User: The target is a phosphotransferase from Actinomycetota.

Target sequence: MRHAGFDNASFPVGIDEDGRERLVFIEGQVPVPPYPPWSQSDTVLASIARLLRGLHDSARGFDPQGLSWDDALADPAGGTLVCHNDVCPENVVFFDGIALALIDFEFAAPGRPVYDLAHLARLCVPIEDDVDQARLGWRPADRPARLRLIADAHGLDRDGRAELFTAMNDAIARVEAAVRRSVDAGDPNAVAMWNRTGGSECYDRRRRWWTDHNDEFAAALL

Starting minibinder sequence: MKPKYFLYVLFIYPEDDPKKGKPKAKAPAFYFGIEDPDDIDEVLSELRDLLESRGIDFDSESSFLFVLLYPAGGGGEPLFTYRR

Reply: All structures and outcomes here are computed, with each effect judged by comparing predicted interfaces, and none is measured.

User: What happens when the binder takes A29M and G76L together?

Reply: This variant ranks far below the starting design, which remains the baseline. In the third strand, A29 rests against target I103, whereas methionine contacts L102 and F105. The loop leucine leans on target R50, which glycine only grazed. Meanwhile, binder Y8 loses its packing and hydrogen bond with target L102. Methionine may be crowding it out, though either mutation could be responsible.

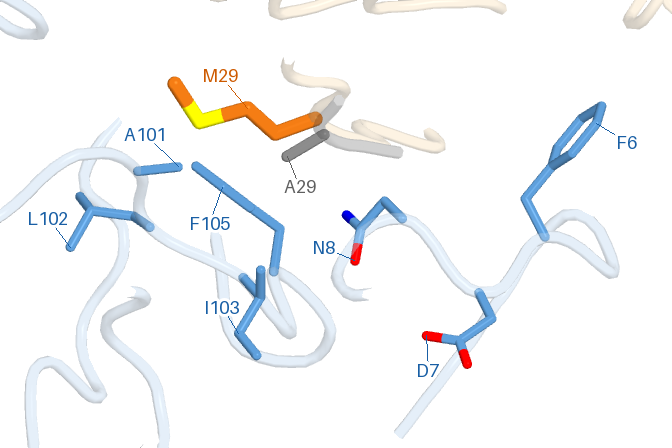
A29M near target L102, I103 and F105, with the old side chain in gray, the new one in orange and target residues in blue. Here and below, any dashes link polar atoms that lie close in one sampled model; only those that persist from model to model count as bonds in the text.

User: What about L10Y, in the first strand?

Reply: The calculation strongly disfavors it. Both leucine and tyrosine touch target F105, but contacts rearrange elsewhere, and binder V43 leaves target L23. A larger ring with a polar tip probably fits poorly in this greasy spot.

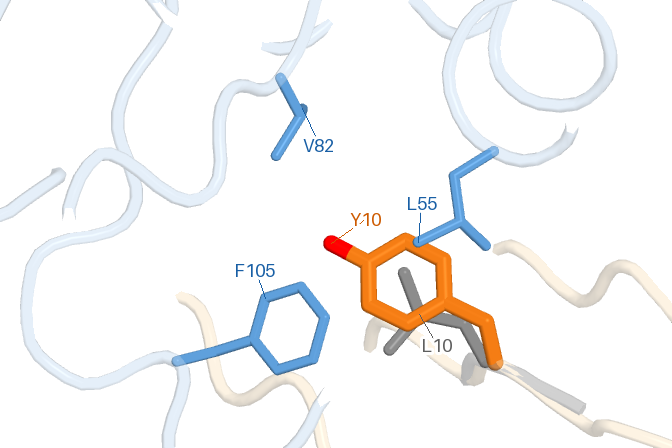
L10Y with target L55, V82 and F105.

User: How does Y31K fare?

Reply: It ranks much lower. In the third strand, Y31 lies against target A9, S10, V93, L100 and A101, and its backbone hydrogen-bonds to S10. Lysine reaches only I26 and V93. Replacing a broad ring with a thin, charged chain likely leaves this largely hydrophobic patch poorly covered.

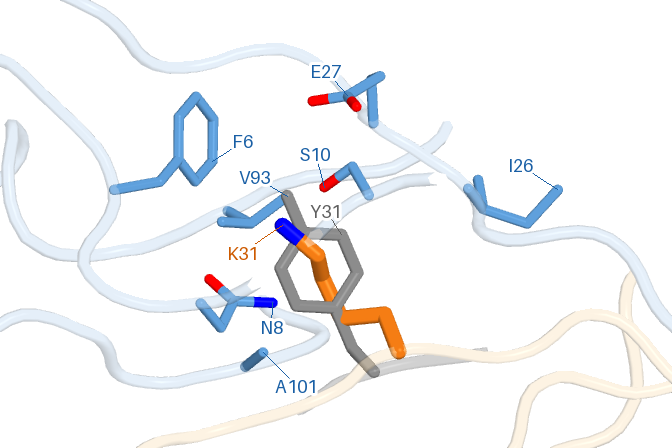
Y31K with target S10, I26, V93 and A101.

User: And T81H, in the fifth strand?

Reply: The ranking is essentially unchanged, so the baseline stays. Histidine settles against target S58, which threonine scarcely reaches. Binder Y31 also gives up its contacts with target A9 and S10, suggesting that those particular contacts are dispensable.

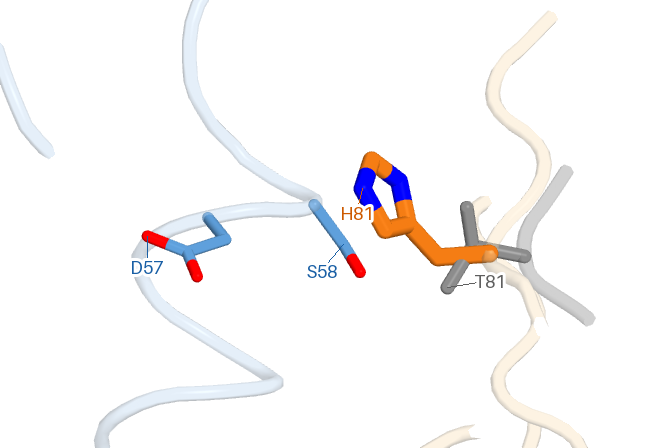
T81H beside target D57 and S58.

User: What does K22F do?

Reply: It is disfavored. From its loop, K22 touches target L67 and hydrogen-bonds to the backbone of Q65. Phenylalanine lies against G66 and L67, but its ring cannot donate that bond, and the added packing apparently fails to compensate.

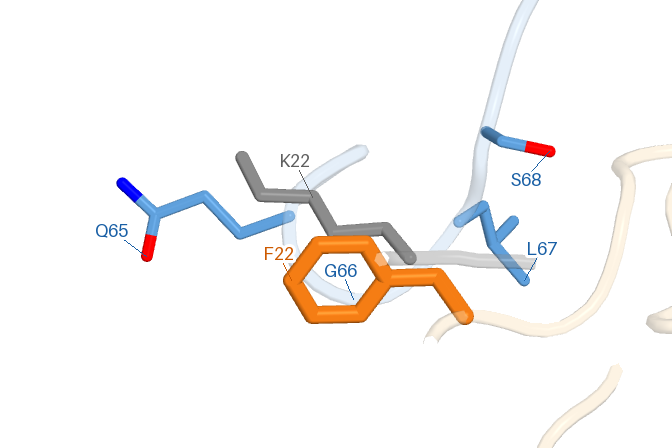
K22F with target Q65, G66, L67 and S68.

User: Suppose I12E and A25R go in together?

Reply: The pair ranks far lower. In the baseline, I12 in the first strand nestles against target F62 and W69. A25, in the second, touches L67 and W69 and pairs backbone to backbone with S68. The variant cannot be placed reliably, so its contacts are unknown. Charges plausibly suit this hydrophobic region badly, but the two effects cannot be separated.

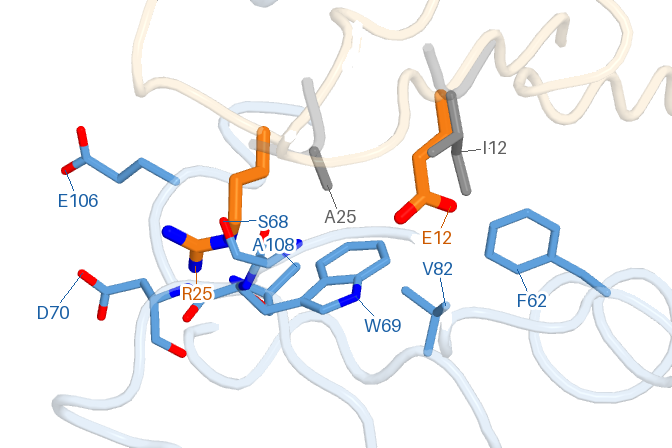
I12E and A25R, laid onto the earlier design's pose, with target F62, S68 and W69.

User: Next is G33L, in the third strand.

Reply: That ranks below the baseline. G33 makes a backbone hydrogen bond with target V24. Leucine loses it and contacts target I26 and F95, while the binder's own F6 loses I26. The new side chain may be displacing a neighbor and disturbing the strand pairing.

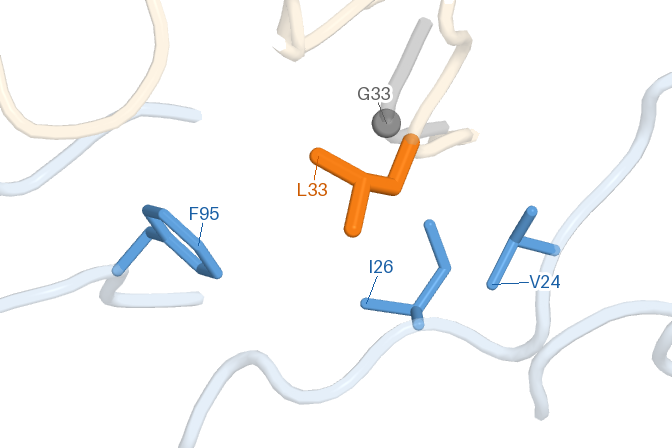
G33L with target V24, I26 and F95.

User: How about L68F with G76N?

Reply: This variant ranks higher and becomes the baseline. In the fourth strand, L68 touches only target G54, while phenylalanine spreads across G54, L55 and S58 on the same helix. Where G76 hardly meets the target, asparagine hydrogen-bonds to R50 and the backbones of S47 and A99, and rests against S47 and I98. A ring covering a helix face and an amide satisfying polar groups both make chemical sense, but the pose also shifts, and neither mutation can take the credit alone.

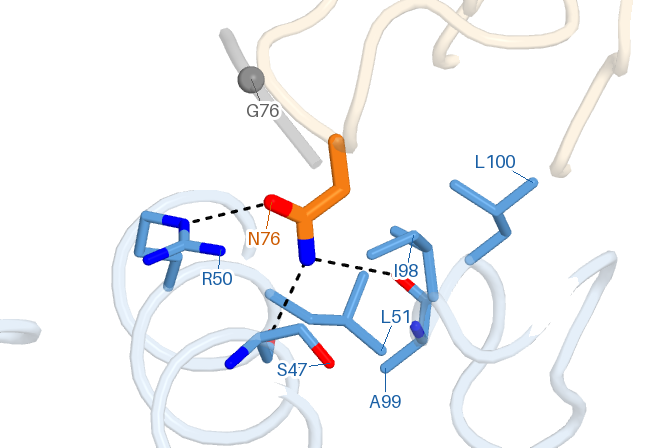
G76N with target S47, R50, I98 and A99, the old binder laid onto the new pose.

User: From there, what do M1L and K24H do?

Reply: They leave the ranking about where it is and are not kept. Binder M1 has no stable contact, and leucine merely brushes target V24. In the second strand, K24 skims target S68 and D70, whereas histidine hydrogen-bonds to S68 and leans on W69. These extra contacts bring no evident gain.

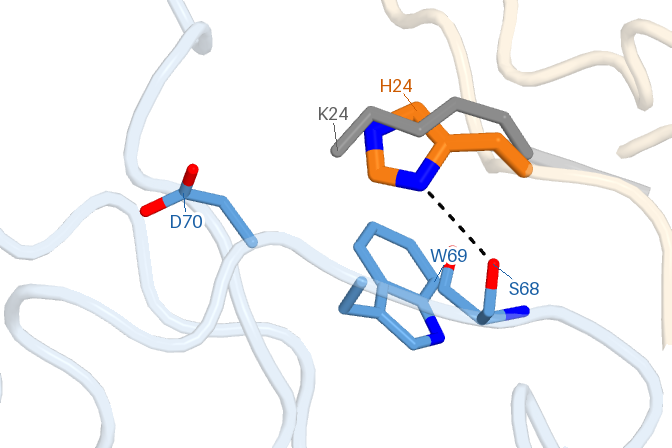
K24H with target S68, W69 and D70.

User: And D39E with E42R, in the binder's helix?

Reply: The calculation shows no real preference, so the baseline stands. Neither residue at position 39 holds a contact with the target. E42 forms a salt bridge with target R22, which arginine loses without finding another partner. That bridge therefore seems to contribute little.

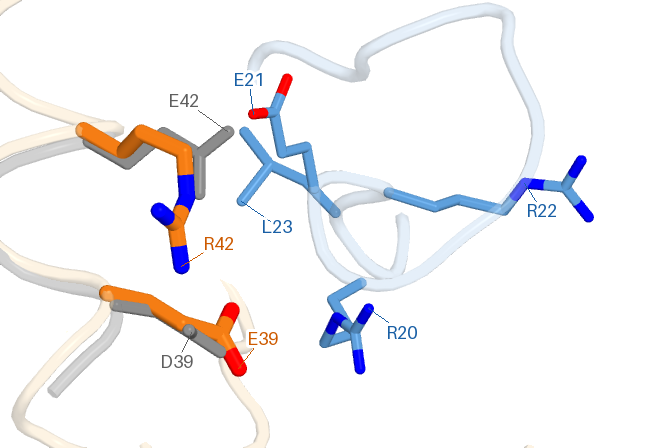
E42R and D39E near target R20, E21, R22 and L23.

User: What comes of F64L plus N76A?

Reply: They are heavily disfavored. Leucine in the fourth strand still touches target F62, as F64 does, but binder I12 comes away from F62 and W69. Alanine at 76 rests on target R50 and forfeits the asparagine's hydrogen bonds. Either the smaller hydrophobic side chain or the missing amide could account for the drop.

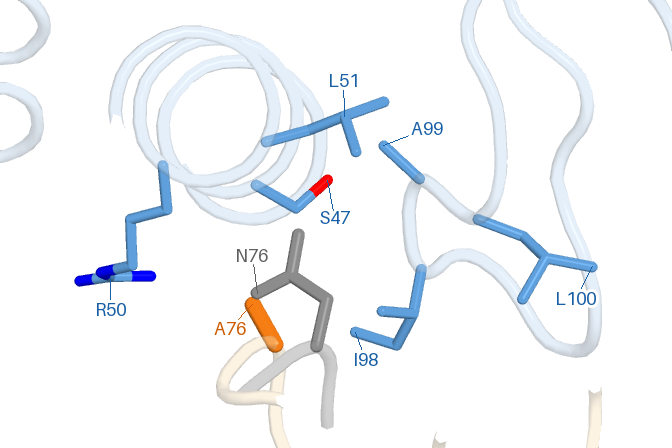
N76A with target S47, R50, I98 and A99.

User: What about I12Q alone?

Reply: It ranks far beneath the baseline. Glutamine still meets target F62 and W69, but nearby, binder F66 loses F62 and K22 loses its bond to target Q65. The aromatic pair seems to need a nonpolar partner, since even an uncharged amide does poorly. That also fits the earlier variant containing I12E.

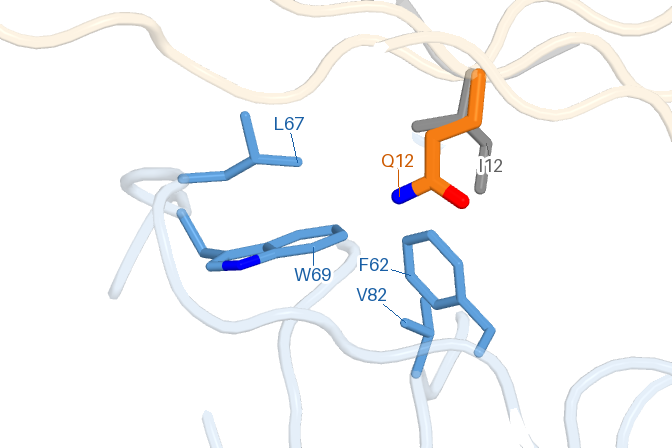
I12Q with target F62, L67, W69 and V82.

User: How do K2R and A25E turn out?

Reply: The calculation disfavors them by a wide margin. Arginine in the opening loop forms a salt bridge with target D96, which K2 only grazes in this baseline. Glutamate at 25 loses alanine's packing on target L67 and W69 and its backbone pairing with S68, and the pose shifts. The loss at 25 looks the likelier cause, though it is not tested separately.

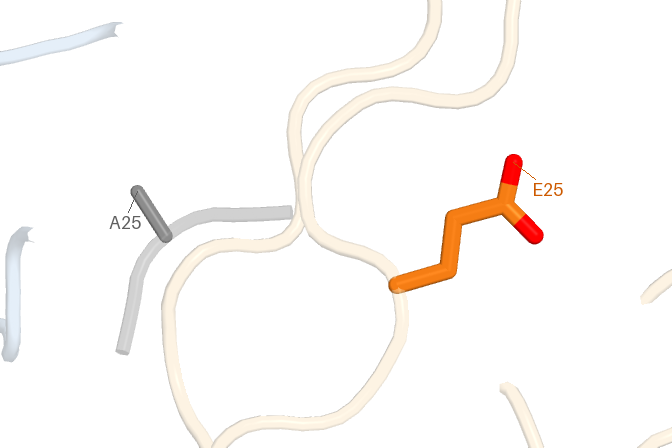
A25E, the old binder laid onto the new pose, with no target residue near enough to draw.

User: And A72L, in the loop after the fourth strand?

Reply: This one is favored, and it joins L68F and G76N in the baseline. Alanine has no lasting target contact, but leucine reaches I26 and F95. The pose adjusts, with binder F6 trading target F95 for V93 and A101. The longer side chain probably helps by covering more of this hydrophobic surface. G33L reaches the same two residues yet ranks lower, so where the leucine is anchored seems to matter.

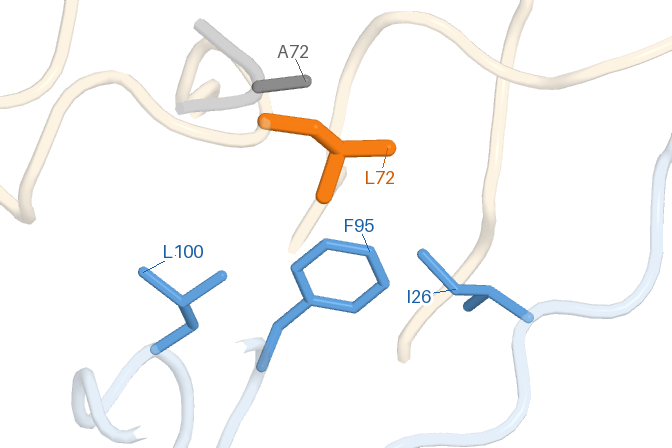
A72L with target I26, F95 and L100.

User: What does Y70I do in the fourth strand?

Reply: The variant ranks lower. Both side chains contact target L100, but the pose moves and binder N76 loses its hydrogen bonds to target S47 and R50. The tyrosine ring may help hold the neighboring loop in position.

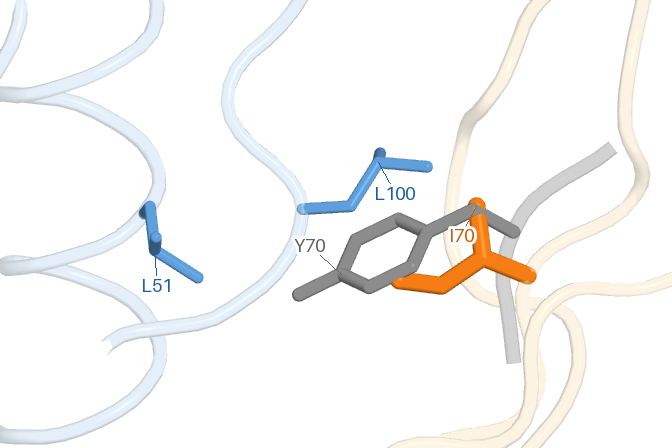
Y70I with target L51 and L100.

User: How about Y8F and E46N?

Reply: They rank about level with the baseline and are left out. In the first strand, phenylalanine keeps tyrosine's packing on target A101 and L102 and adds F105, but lacks the hydrogen bond to the L102 backbone. In the helix, asparagine gives up the salt bridge from E46 to target R22 and only brushes V13 and L23. Neither polar link appears essential, unless the new packing offsets their loss.

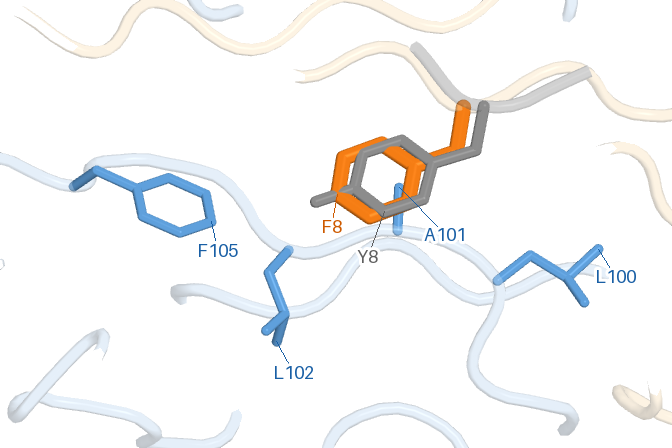
Y8F with target L100, A101, L102 and F105.

User: And A29S with L50Y?

Reply: Neither this variant nor the baseline is clearly favored, so the baseline is kept. Serine preserves alanine's contact with target I103 and adds a hydrogen bond to the L102 backbone. In the helix, tyrosine reaches target F11, where L50 has no consistent contact. Set beside the variant containing A29M, this suggests that position 29 suits small residues, although both come with a second mutation.

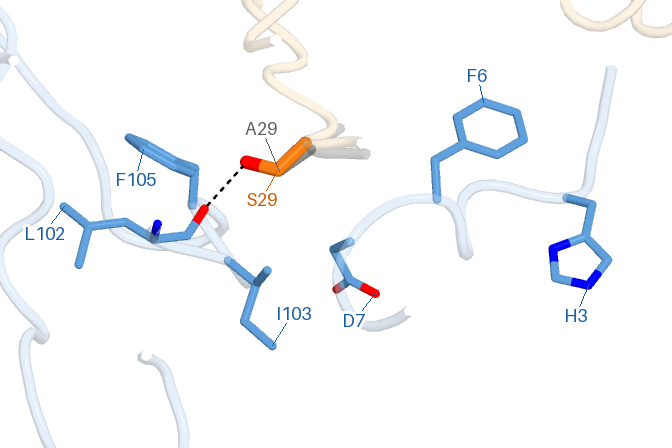
A29S with target L102, I103 and F105.

User: Which design is best overall?

Reply: The one carrying L68F, G76N and A72L, which ranks above the start and has a confidently predicted interface.

Final sequence: MKPKYFLYVLFIYPEDDPKKGKPKAKAPAFYFGIEDPDDIDEVLSELRDLLESRGIDFDSESSFLFVFLYPLGGGNEPLFTYRR

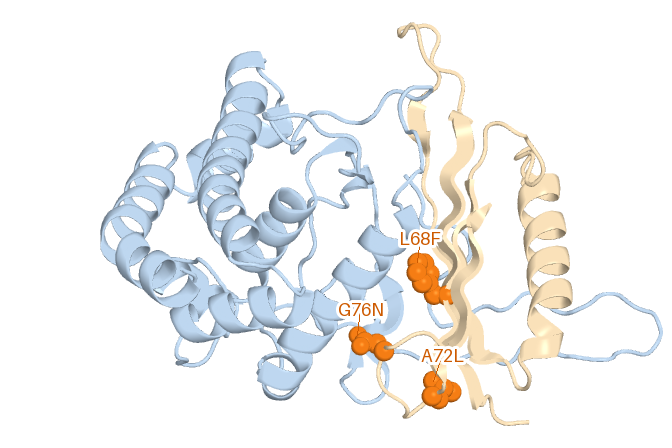
The whole final complex, with the target in pale blue, the binder in pale orange and side chains that differ from the start as orange spheres.

User: What does this target want from a binder?

Reply: The predictions favor broad hydrophobic coverage with a few well-placed hydrogen bonds. On the binder, that means nonpolar I12 against target F62 and W69, L10 against F105, and L72 against I26 and F95. Aromatic rings are preferred at binder 31, by target I26 and V93, and at 70, by L100. Binder K22 suits the target's Q65 backbone, and G33 suits pairing with V24.

From paired mutations, and so less certainly, the predictions favor F68 on target L55 and S58, and N76 bonding to S47, R50 and A99. The same caution applies to keeping F64 and small residues at binder 25 and 29.

They disfavor polar or charged replacements at binder 12 and 31, tyrosine at 10, phenylalanine at 22, leucine at 33 and isoleucine at 70. The salt bridges to target R22 appear optional, and extra contacts from binder 24, 50 or 81 bring no predicted gain.